# Mutating a minibinder against a HicA family toxin

The target is a type II toxin-antitoxin system HicA family toxin from Macrococcus, possibly just one domain of it: MRKNFRQIRRILLKNGFIEMPKRGKGGHIMFFNPVTKRKLTLPSHSKDVGVGLEKEIWKQAGLDDQNL

The starting design is a 92-residue minibinder: MSKLDRLFEELLEFLSEEDRKIARNIMKNFKKEFKDSPKAYEIMESVLEAMVEFVRTGEMSRDDVVHYFKEGVKSIRMIIKKMRKKAEEESQ

Folding the sequences together gives this model.
Amino acid sequence: MRKNFRQIRRILLKNGFIEMPKRGKGGHIMFFNPVTKRKLTLPSHSKDVGVGLEKEIWKQAGLDDQNL
Amino acid sequence: MSKLDRLFEELLEFLSEEDRKIARNIMKNFKKEFKDSPKAYEIMESVLEAMVEFVRTGEMSRDDVVHYFKEGVKSIRMIIKKMRKKAEEESQ
Repeated sequence: MRKNFRQIRRILLKNGFIEMPKRGKGGHIMFFNPVTKRKLTLPSHSKDVGVGLEKEIWKQAGLDDQNL
Repeated sequence: MSKLDRLFEELLEFLSEEDRKIARNIMKNFKKEFKDSPKAYEIMESVLEAMVEFVRTGEMSRDDVVHYFKEGVKSIRMIIKKMRKKAEEESQ
């Protein structure tokens, strides 16, 4: 079951990440967790995120994909 | 000078005079809103440190700094609101 960007964003925000969207359409959004100091940047497109990219996102975010 | 103030001054050095005025007003309002929240200040320090790094590496354009600063404050407000709501529920 692939997640779209909006679902991934929601999970990051629930897990303490701060969202810093780039001005305008397209491009990347920076997420930063001030507790863990983890940083990641995501494409801001609305289509489904591939399973491989999703797993990489959780790894970079320091989240256990079993809880997602 | 606090760590927060030092990081903020570093960020301002990337900005036009017009954007500096806007950023100072944002910081003034942040300090007023969160004067009793050491956690909010800690998070803001981390946000500023990240923003300065991203501007220096070219990942964040100087023209976008005020926008990202505003988004950082909004995120901090939401985090602090959530923490206070949880604390109130536990104390009830």

The target site centres on strands carrying Ile18, Met20, Pro21, Met30 and Phe32. Loops add Pro34 and Val35 as well as the positively charged Lys22 and Arg23, and a helix contributes Arg9, Leu13 and Lys14. The binder meets this surface with helix 3, helix 4 and the loop between them. All target residues discussed here are numbered 41 or lower, and all binder residues 43 or higher.

Structures and outcomes alike come from computation, with no experimental confirmation. Each mutant is built on and compared with the best design so far, called the reference.

## 1. S46N+M60G+E71R

With the starting design as the baseline, S46N+M60G+E71R greatly raises predicted affinity. In helix 3, Asn46 keeps serine's contact with target Pro34, adds a hydrogen bond to its backbone and reaches Lys37. In helix 4, Arg71 trades packing against target Pro21 for a salt bridge with Glu19, although it lies near the like-charged Arg9. Gly60 in the loop only grazes target Arg23.

The binder also shifts, gaining nonpolar contacts along helix 3 while Asp63 and Asp64 lose their bonds to target Arg23. No single mutation can take the credit, and all three carry forward.

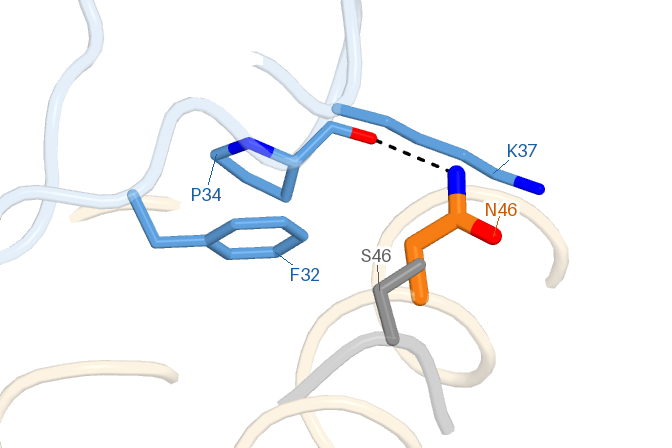
S46N beside target Phe32, Pro34 and Lys37, with the old side chain gray, the new one orange and target residues blue. Throughout, dashed lines are the polar contacts of just the one model drawn; the text follows the consensus of the predictions, so the two can differ.

## 2. M83A

The M83A mutant is expected to bind on par with the reference. Met83 in helix 4 rests against target Val35, and alanine has no lasting contact. Binder Ile43 also covers Val35, which may make the methionine dispensable. The reference keeps Met83.

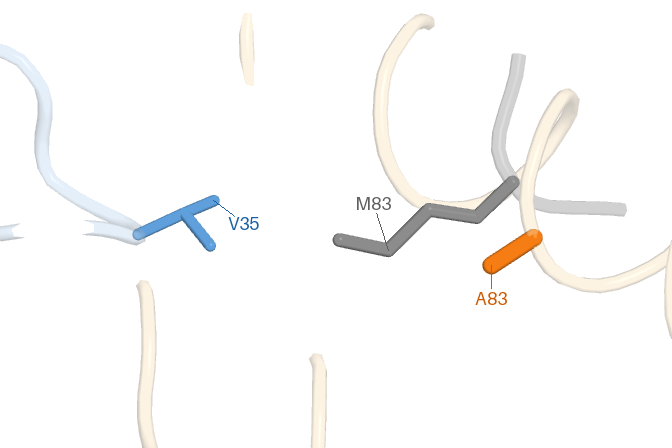
M83A beside target Val35.

## 3. V47F

Carrying V47F, the modelled complex appears about as stable as the reference. Val47 in helix 3 touches target Ile18 and Pro34, whereas phenylalanine touches only Ile18. Binder Ile76 gains contact with Ile18, but Glu59 loses its bonds to target Lys22 and Arg23. Gains and losses may cancel, and Val47 stays.

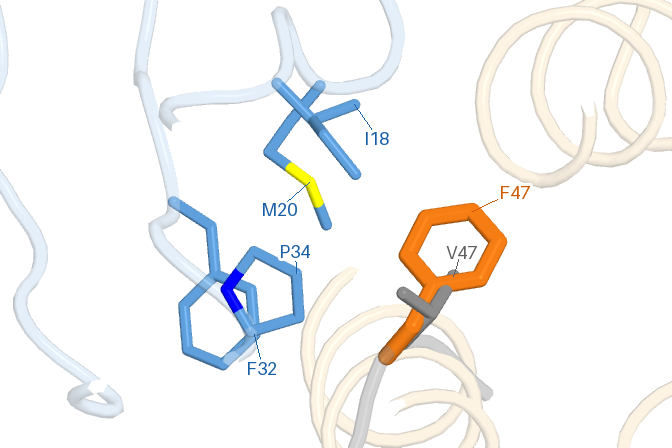
V47F with target Ile18, Met20, Phe32 and Pro34.

## 4. A50I

For A50I, the prediction is enhanced binding. Ala50 in helix 3 reaches only target Phe32, while isoleucine also meets Met20 and Met30. The larger nonpolar side chain plausibly fills space over this hydrophobic patch. Meanwhile, binder Arg71 swaps its salt bridge with target Glu19 for a bond to that residue's backbone, and Ser75 bonds to the backbone of target Gly16. A50I joins the reference.

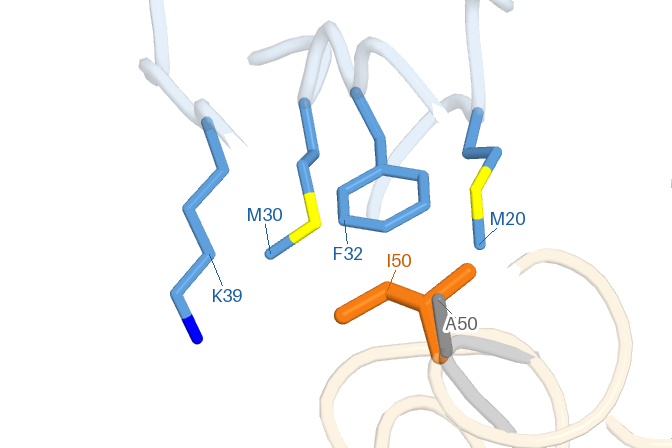
A50I with target Met20, Met30, Phe32 and Lys39.

## 5. V47I+D64N+S75Q

Mutant V47I+D64N+S75Q has higher computed affinity than the reference. In helix 4, Gln75 stays against target Ile18 and replaces serine's hydrogen bond to Gly16 with bonds to the backbone of Leu13 and Phe17, which its longer amide side chain seems suited to reach. Ile47 touches target Ile18 as well as Pro34, and loop position 64 makes no lasting contact before or after.

Binder Ser61 also gains packing and a backbone hydrogen bond with target Pro21, while Tyr68 loses its bond there. The contributions cannot be separated, and all three mutations carry forward.

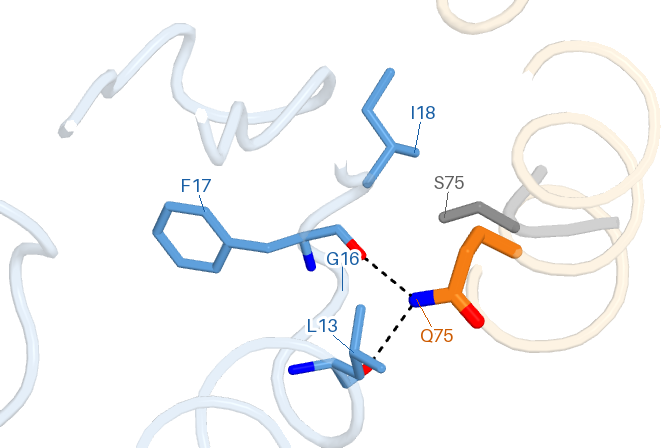
S75Q with target Leu13, Gly16, Phe17 and Ile18.

## 6. E59D+S61D+M78Q

With E59D+S61D+M78Q, the binder is predicted to hold more loosely than the reference. In the loop, Asp59 keeps the backbone bond to target Arg23 but loses glutamate's salt bridge and packing with Lys22, probably because it is shorter. Asp61 gives up serine's backbone bond to target Pro21. Met78 in helix 4 has little contact to lose, so the loop is the likelier cause. None of the mutations is kept.

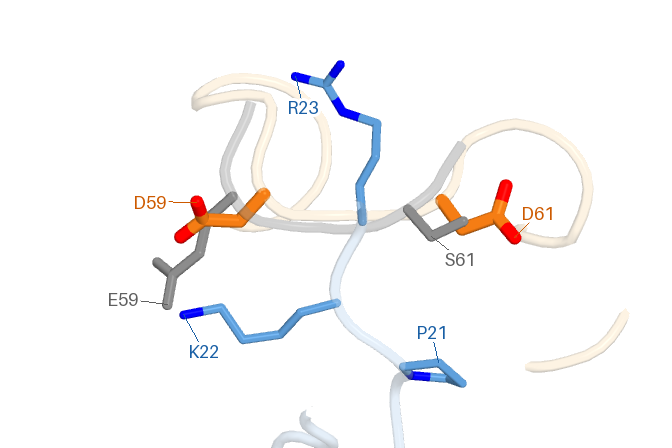
E59D and S61D with target Pro21, Lys22 and Arg23.

## 7. F54L

Against the reference, F54L sharply lowers predicted affinity. Phe54 in helix 3 spans target Met20, Pro21, Lys22 and Met30. Leucine reaches only the methionines, and binder Glu59 also stops packing against Lys22. Hydrophobic character alone apparently cannot replace the broad aromatic ring, so Phe54 stays.

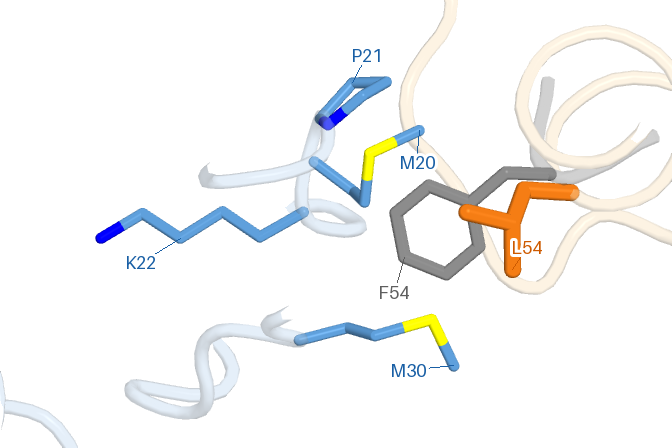
F54L with target Met20, Pro21, Lys22 and Met30.

## 8. S61D+G72P+M78F

The S61D+G72P+M78F mutant is expected to bind much more weakly than the reference. Phe78 gains contact with target Lys14, but Asp61 again loses the hold on Pro21. Pro72 drops glycine's faint contact with target Ile18 and, lacking a backbone NH, may distort helix 4. That could explain the size of the loss, though it is not isolated. The reference stands.

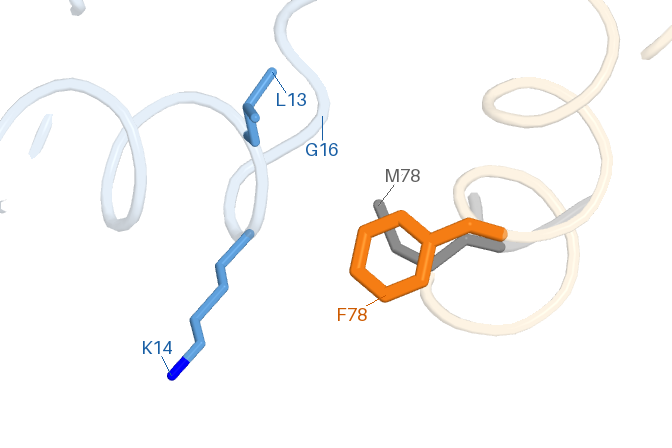
M78F with target Leu13, Lys14 and Gly16.

## 9. K82V

Carrying K82V, the complex is modelled as roughly as stable as the reference. Lys82 in helix 4 donates a hydrogen bond to the backbone of target Lys14, and valine makes no lasting contact. A bond from a flexible lysine may be worth little in competition with water. Lys82 remains.

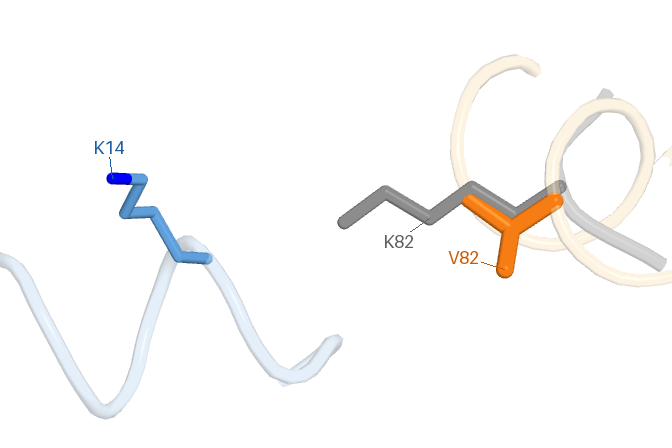
K82V beside target Lys14.

## 10. F54M+T57S+M83E

For F54M+T57S+M83E, the prediction is reduced binding. Met54 keeps target Met20 and Met30 but, like leucine, misses Pro21 and Lys22. Position 57 in helix 3 has no lasting contact either way, and Glu83 loses target Val35. Since M83A sheds that contact harmlessly, the missing ring is the main suspect, although the new charge could matter too. The reference is unchanged.

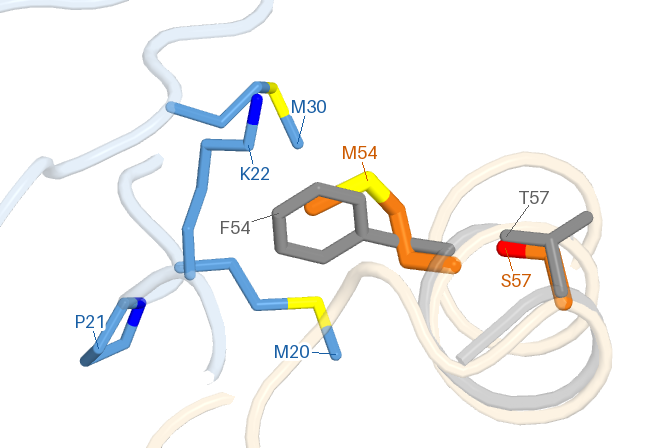
F54M and T57S with target Met20, Pro21, Lys22 and Met30.

## 11. I50M+F54T+E59W

Mutant I50M+F54T+E59W has lower computed affinity than the reference. Ile50 touches only target Phe32 in the current reference, and Met50 adds Met20. However, Thr54 retains only Met20 of the ring's partners. Trp59 leaves target Lys22 and Arg23 for Met30 and Thr41, and binder Ser61 releases Pro21. The new packing apparently fails to cover these losses, and nothing carries forward.

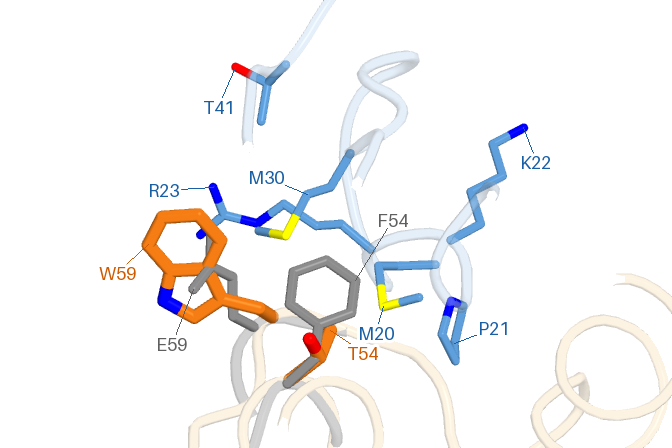
E59W and F54T with target Met20, Pro21, Lys22, Arg23, Met30 and Thr41.

## 12. F54P+E59M+Y68W

With F54P+E59M+Y68W, the binder is predicted to hold far more loosely than the reference. Pro54 touches only target Arg23 and may disturb helix 3, while Met59 loses all of glutamate's contacts. Trp68 in helix 4 adds target Met20 to tyrosine's Glu19 and Pro21, but binder Ser61 and Arg71 lose their bonds to the target. Any benefit from tryptophan is hidden in this combination, which is dropped.

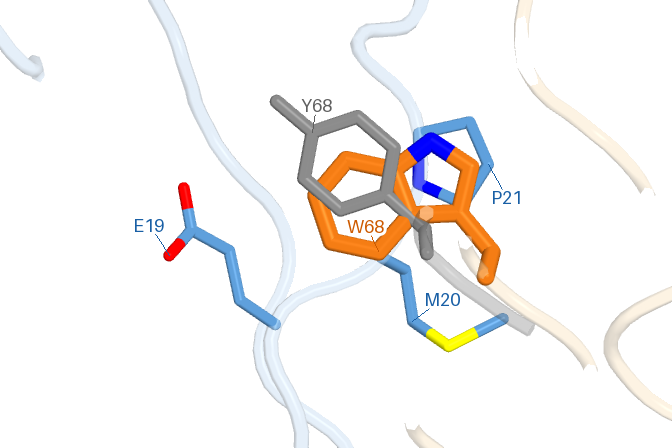
Y68W with target Glu19, Met20 and Pro21.

## 13. E59W

Relative to the reference, E59W alone lowers predicted affinity. Tryptophan keeps the packing against target Lys22 and the backbone bond to Arg23, and adds Met30 and Thr41. It cannot form the salt bridge, however, and binder Phe54 loses Lys22 while Ser61 loses Pro21. This suggests that charge pairing and loop placement matter more here than extra surface. Glu59 stays.

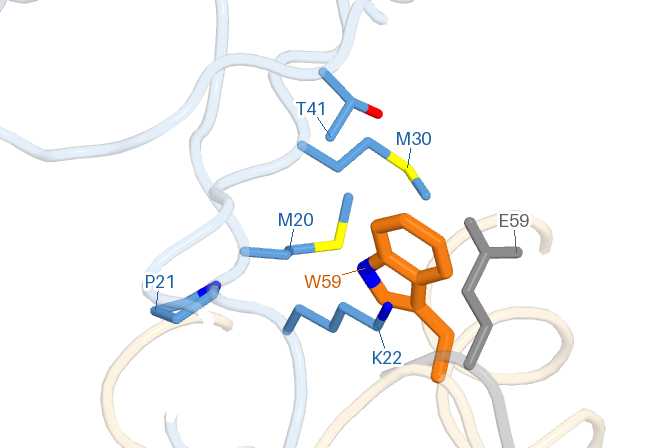
E59W with target Met20, Pro21, Lys22, Met30 and Thr41.

## 14. F54Q+E59L+M78Q

The F54Q+E59L+M78Q mutant is expected to bind more weakly than the reference. Polar Gln54 holds only target Met30, and Leu59 keeps the backbone bond to Arg23 but loses Lys22. Gln78 gives up only glancing contacts. The result fits the other losses at positions 54 and 59, though their shares are unknown. The reference stands.

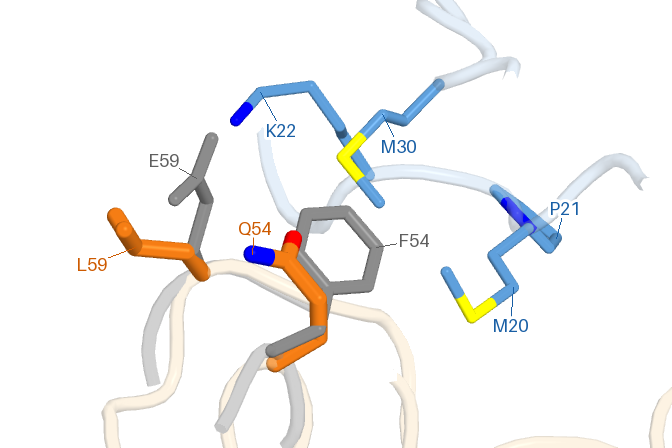
F54Q and E59L with target Met20, Pro21, Lys22 and Met30.

## 15. E59R

Carrying E59R, the modelled complex appears less stable than the reference. Arginine loses the salt bridge to target Lys22 and the backbone bond to Arg23, leaving only faint contacts. Binder Phe54 again loses Lys22, and Ser61 loses Pro21. A positive side chain facing this positive target loop probably unsettles the binder's own loop. The mutation is not kept.

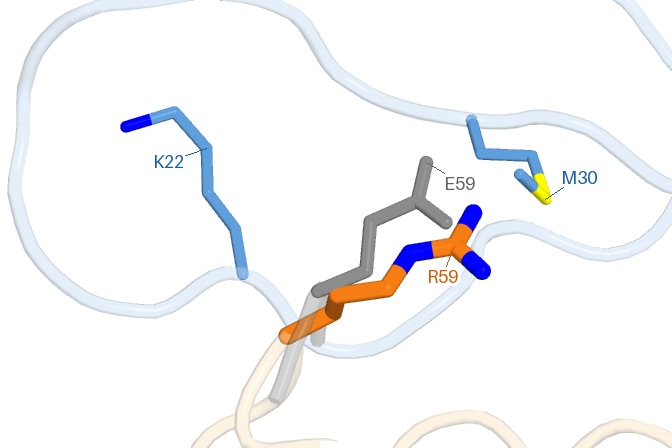
E59R with target Lys22 and Met30.

## 16. I50P+Y68L+Q75M

For I50P+Y68L+Q75M, the prediction is greatly reduced binding. Pro50 keeps target Phe32 and adds Met20, but may strain helix 3. Leu68 loses tyrosine's contacts with target Glu19 and Pro21. Met75 lies against target Gly16, Ile18 and Pro34 without glutamine's hydrogen bonds, and binder Ser61 also lets go of Pro21. Any of these could contribute, and the reference is retained.

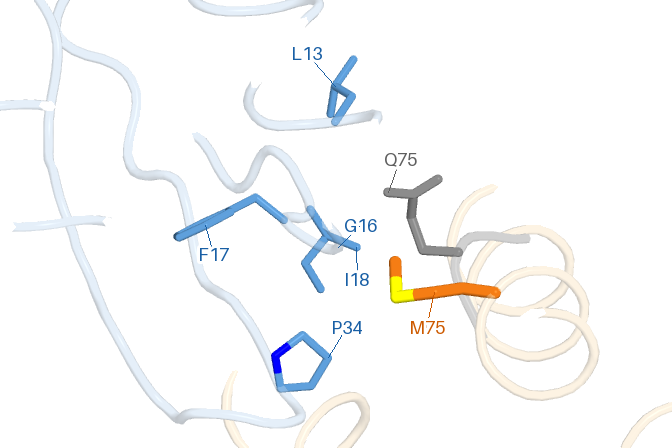
Q75M with target Leu13, Gly16, Phe17, Ile18 and Pro34.

## 17. I43M+G60E+G72F

Mutant I43M+G60E+G72F has far lower computed affinity than the reference. Met43 in helix 3 covers target Pro34 and Val35 as isoleucine does, and Glu60 brushes the target as lightly as glycine. Phe72 gains packing against target Ile18 and Met20, while binder Phe54 and Glu59 stop packing against Lys22. Crowding at 72 or a less flexible loop at 60 is possible, but the contacts alone do not explain so large a drop. Nothing is kept.

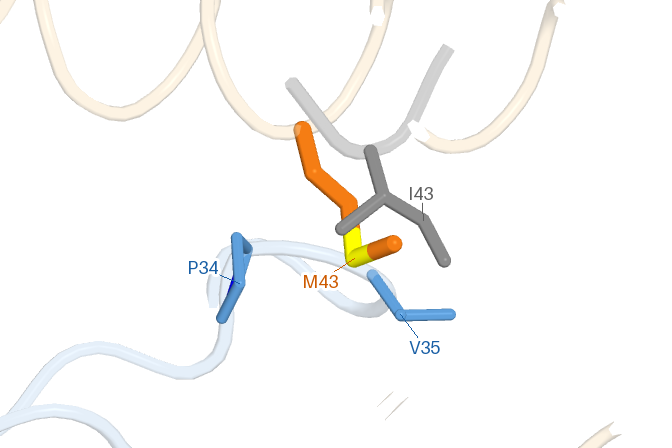
I43M with target Pro34 and Val35.

## 18. R71N

With R71N, predicted binding is on par with the reference. Arg71 pairs with target Glu19 in the current reference while sitting near Arg9, and asparagine engages neither. Removing an attraction and a repulsion together may leave little net change. Arg71 stays.

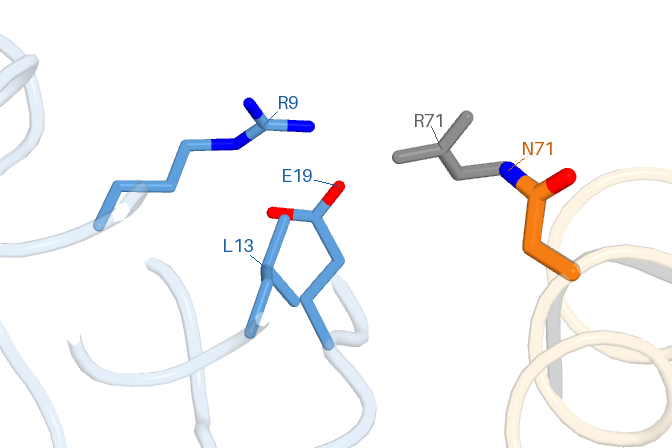
R71N with target Arg9, Leu13 and Glu19.

## What this target wants from a binder

The best design is mutant 5, which carries S46N+V47I+A50I+M60G+D64N+E71R+S75Q and is predicted to bind far better than the start, with a confidently modelled interface.

Its sequence is: MSKLDRLFEELLEFLSEEDRKIARNIMKNFKKEFKDSPKAYEIMENILEIMVEFVRTGEGSRDNVVHYFKRGVKQIRMIIKKMRKKAEEESQ

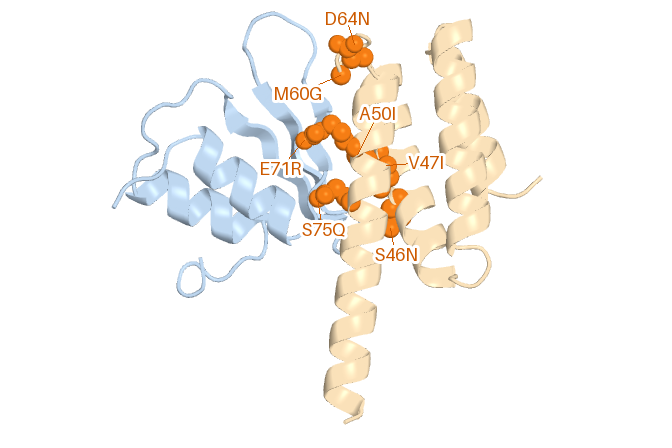
The final complex, with the target pale blue, the binder pale orange and side chains that differ from the start as orange spheres.

The predictions favor a largely hydrophobic helix 3 face, with binder Ile43, Ile47, Ile50, Met51 and Phe54 covering the target's strands and its Pro34 loop. Single mutations support isoleucine over alanine at 50 and the aromatic ring over leucine at 54. In the binder loop, they support Glu59, which has the charge and reach to pair with target Lys22, alongside backbone bonds from Glu59 to target Arg23 and from Ser61 to target Pro21.

The favored design also has amides at 46 and 75 bonding to the target backbone, Tyr68 over target Pro21, and glycines at 60 and 72, although that evidence comes only from combined mutations. Positions 71, 82 and 83 tolerate the single replacements tried.

The predictions argue against replacing Phe54 or removing or reversing the charge at 59. Less directly, they disfavor aspartate at 59 or 61, bulk at 72 and proline in either interface helix.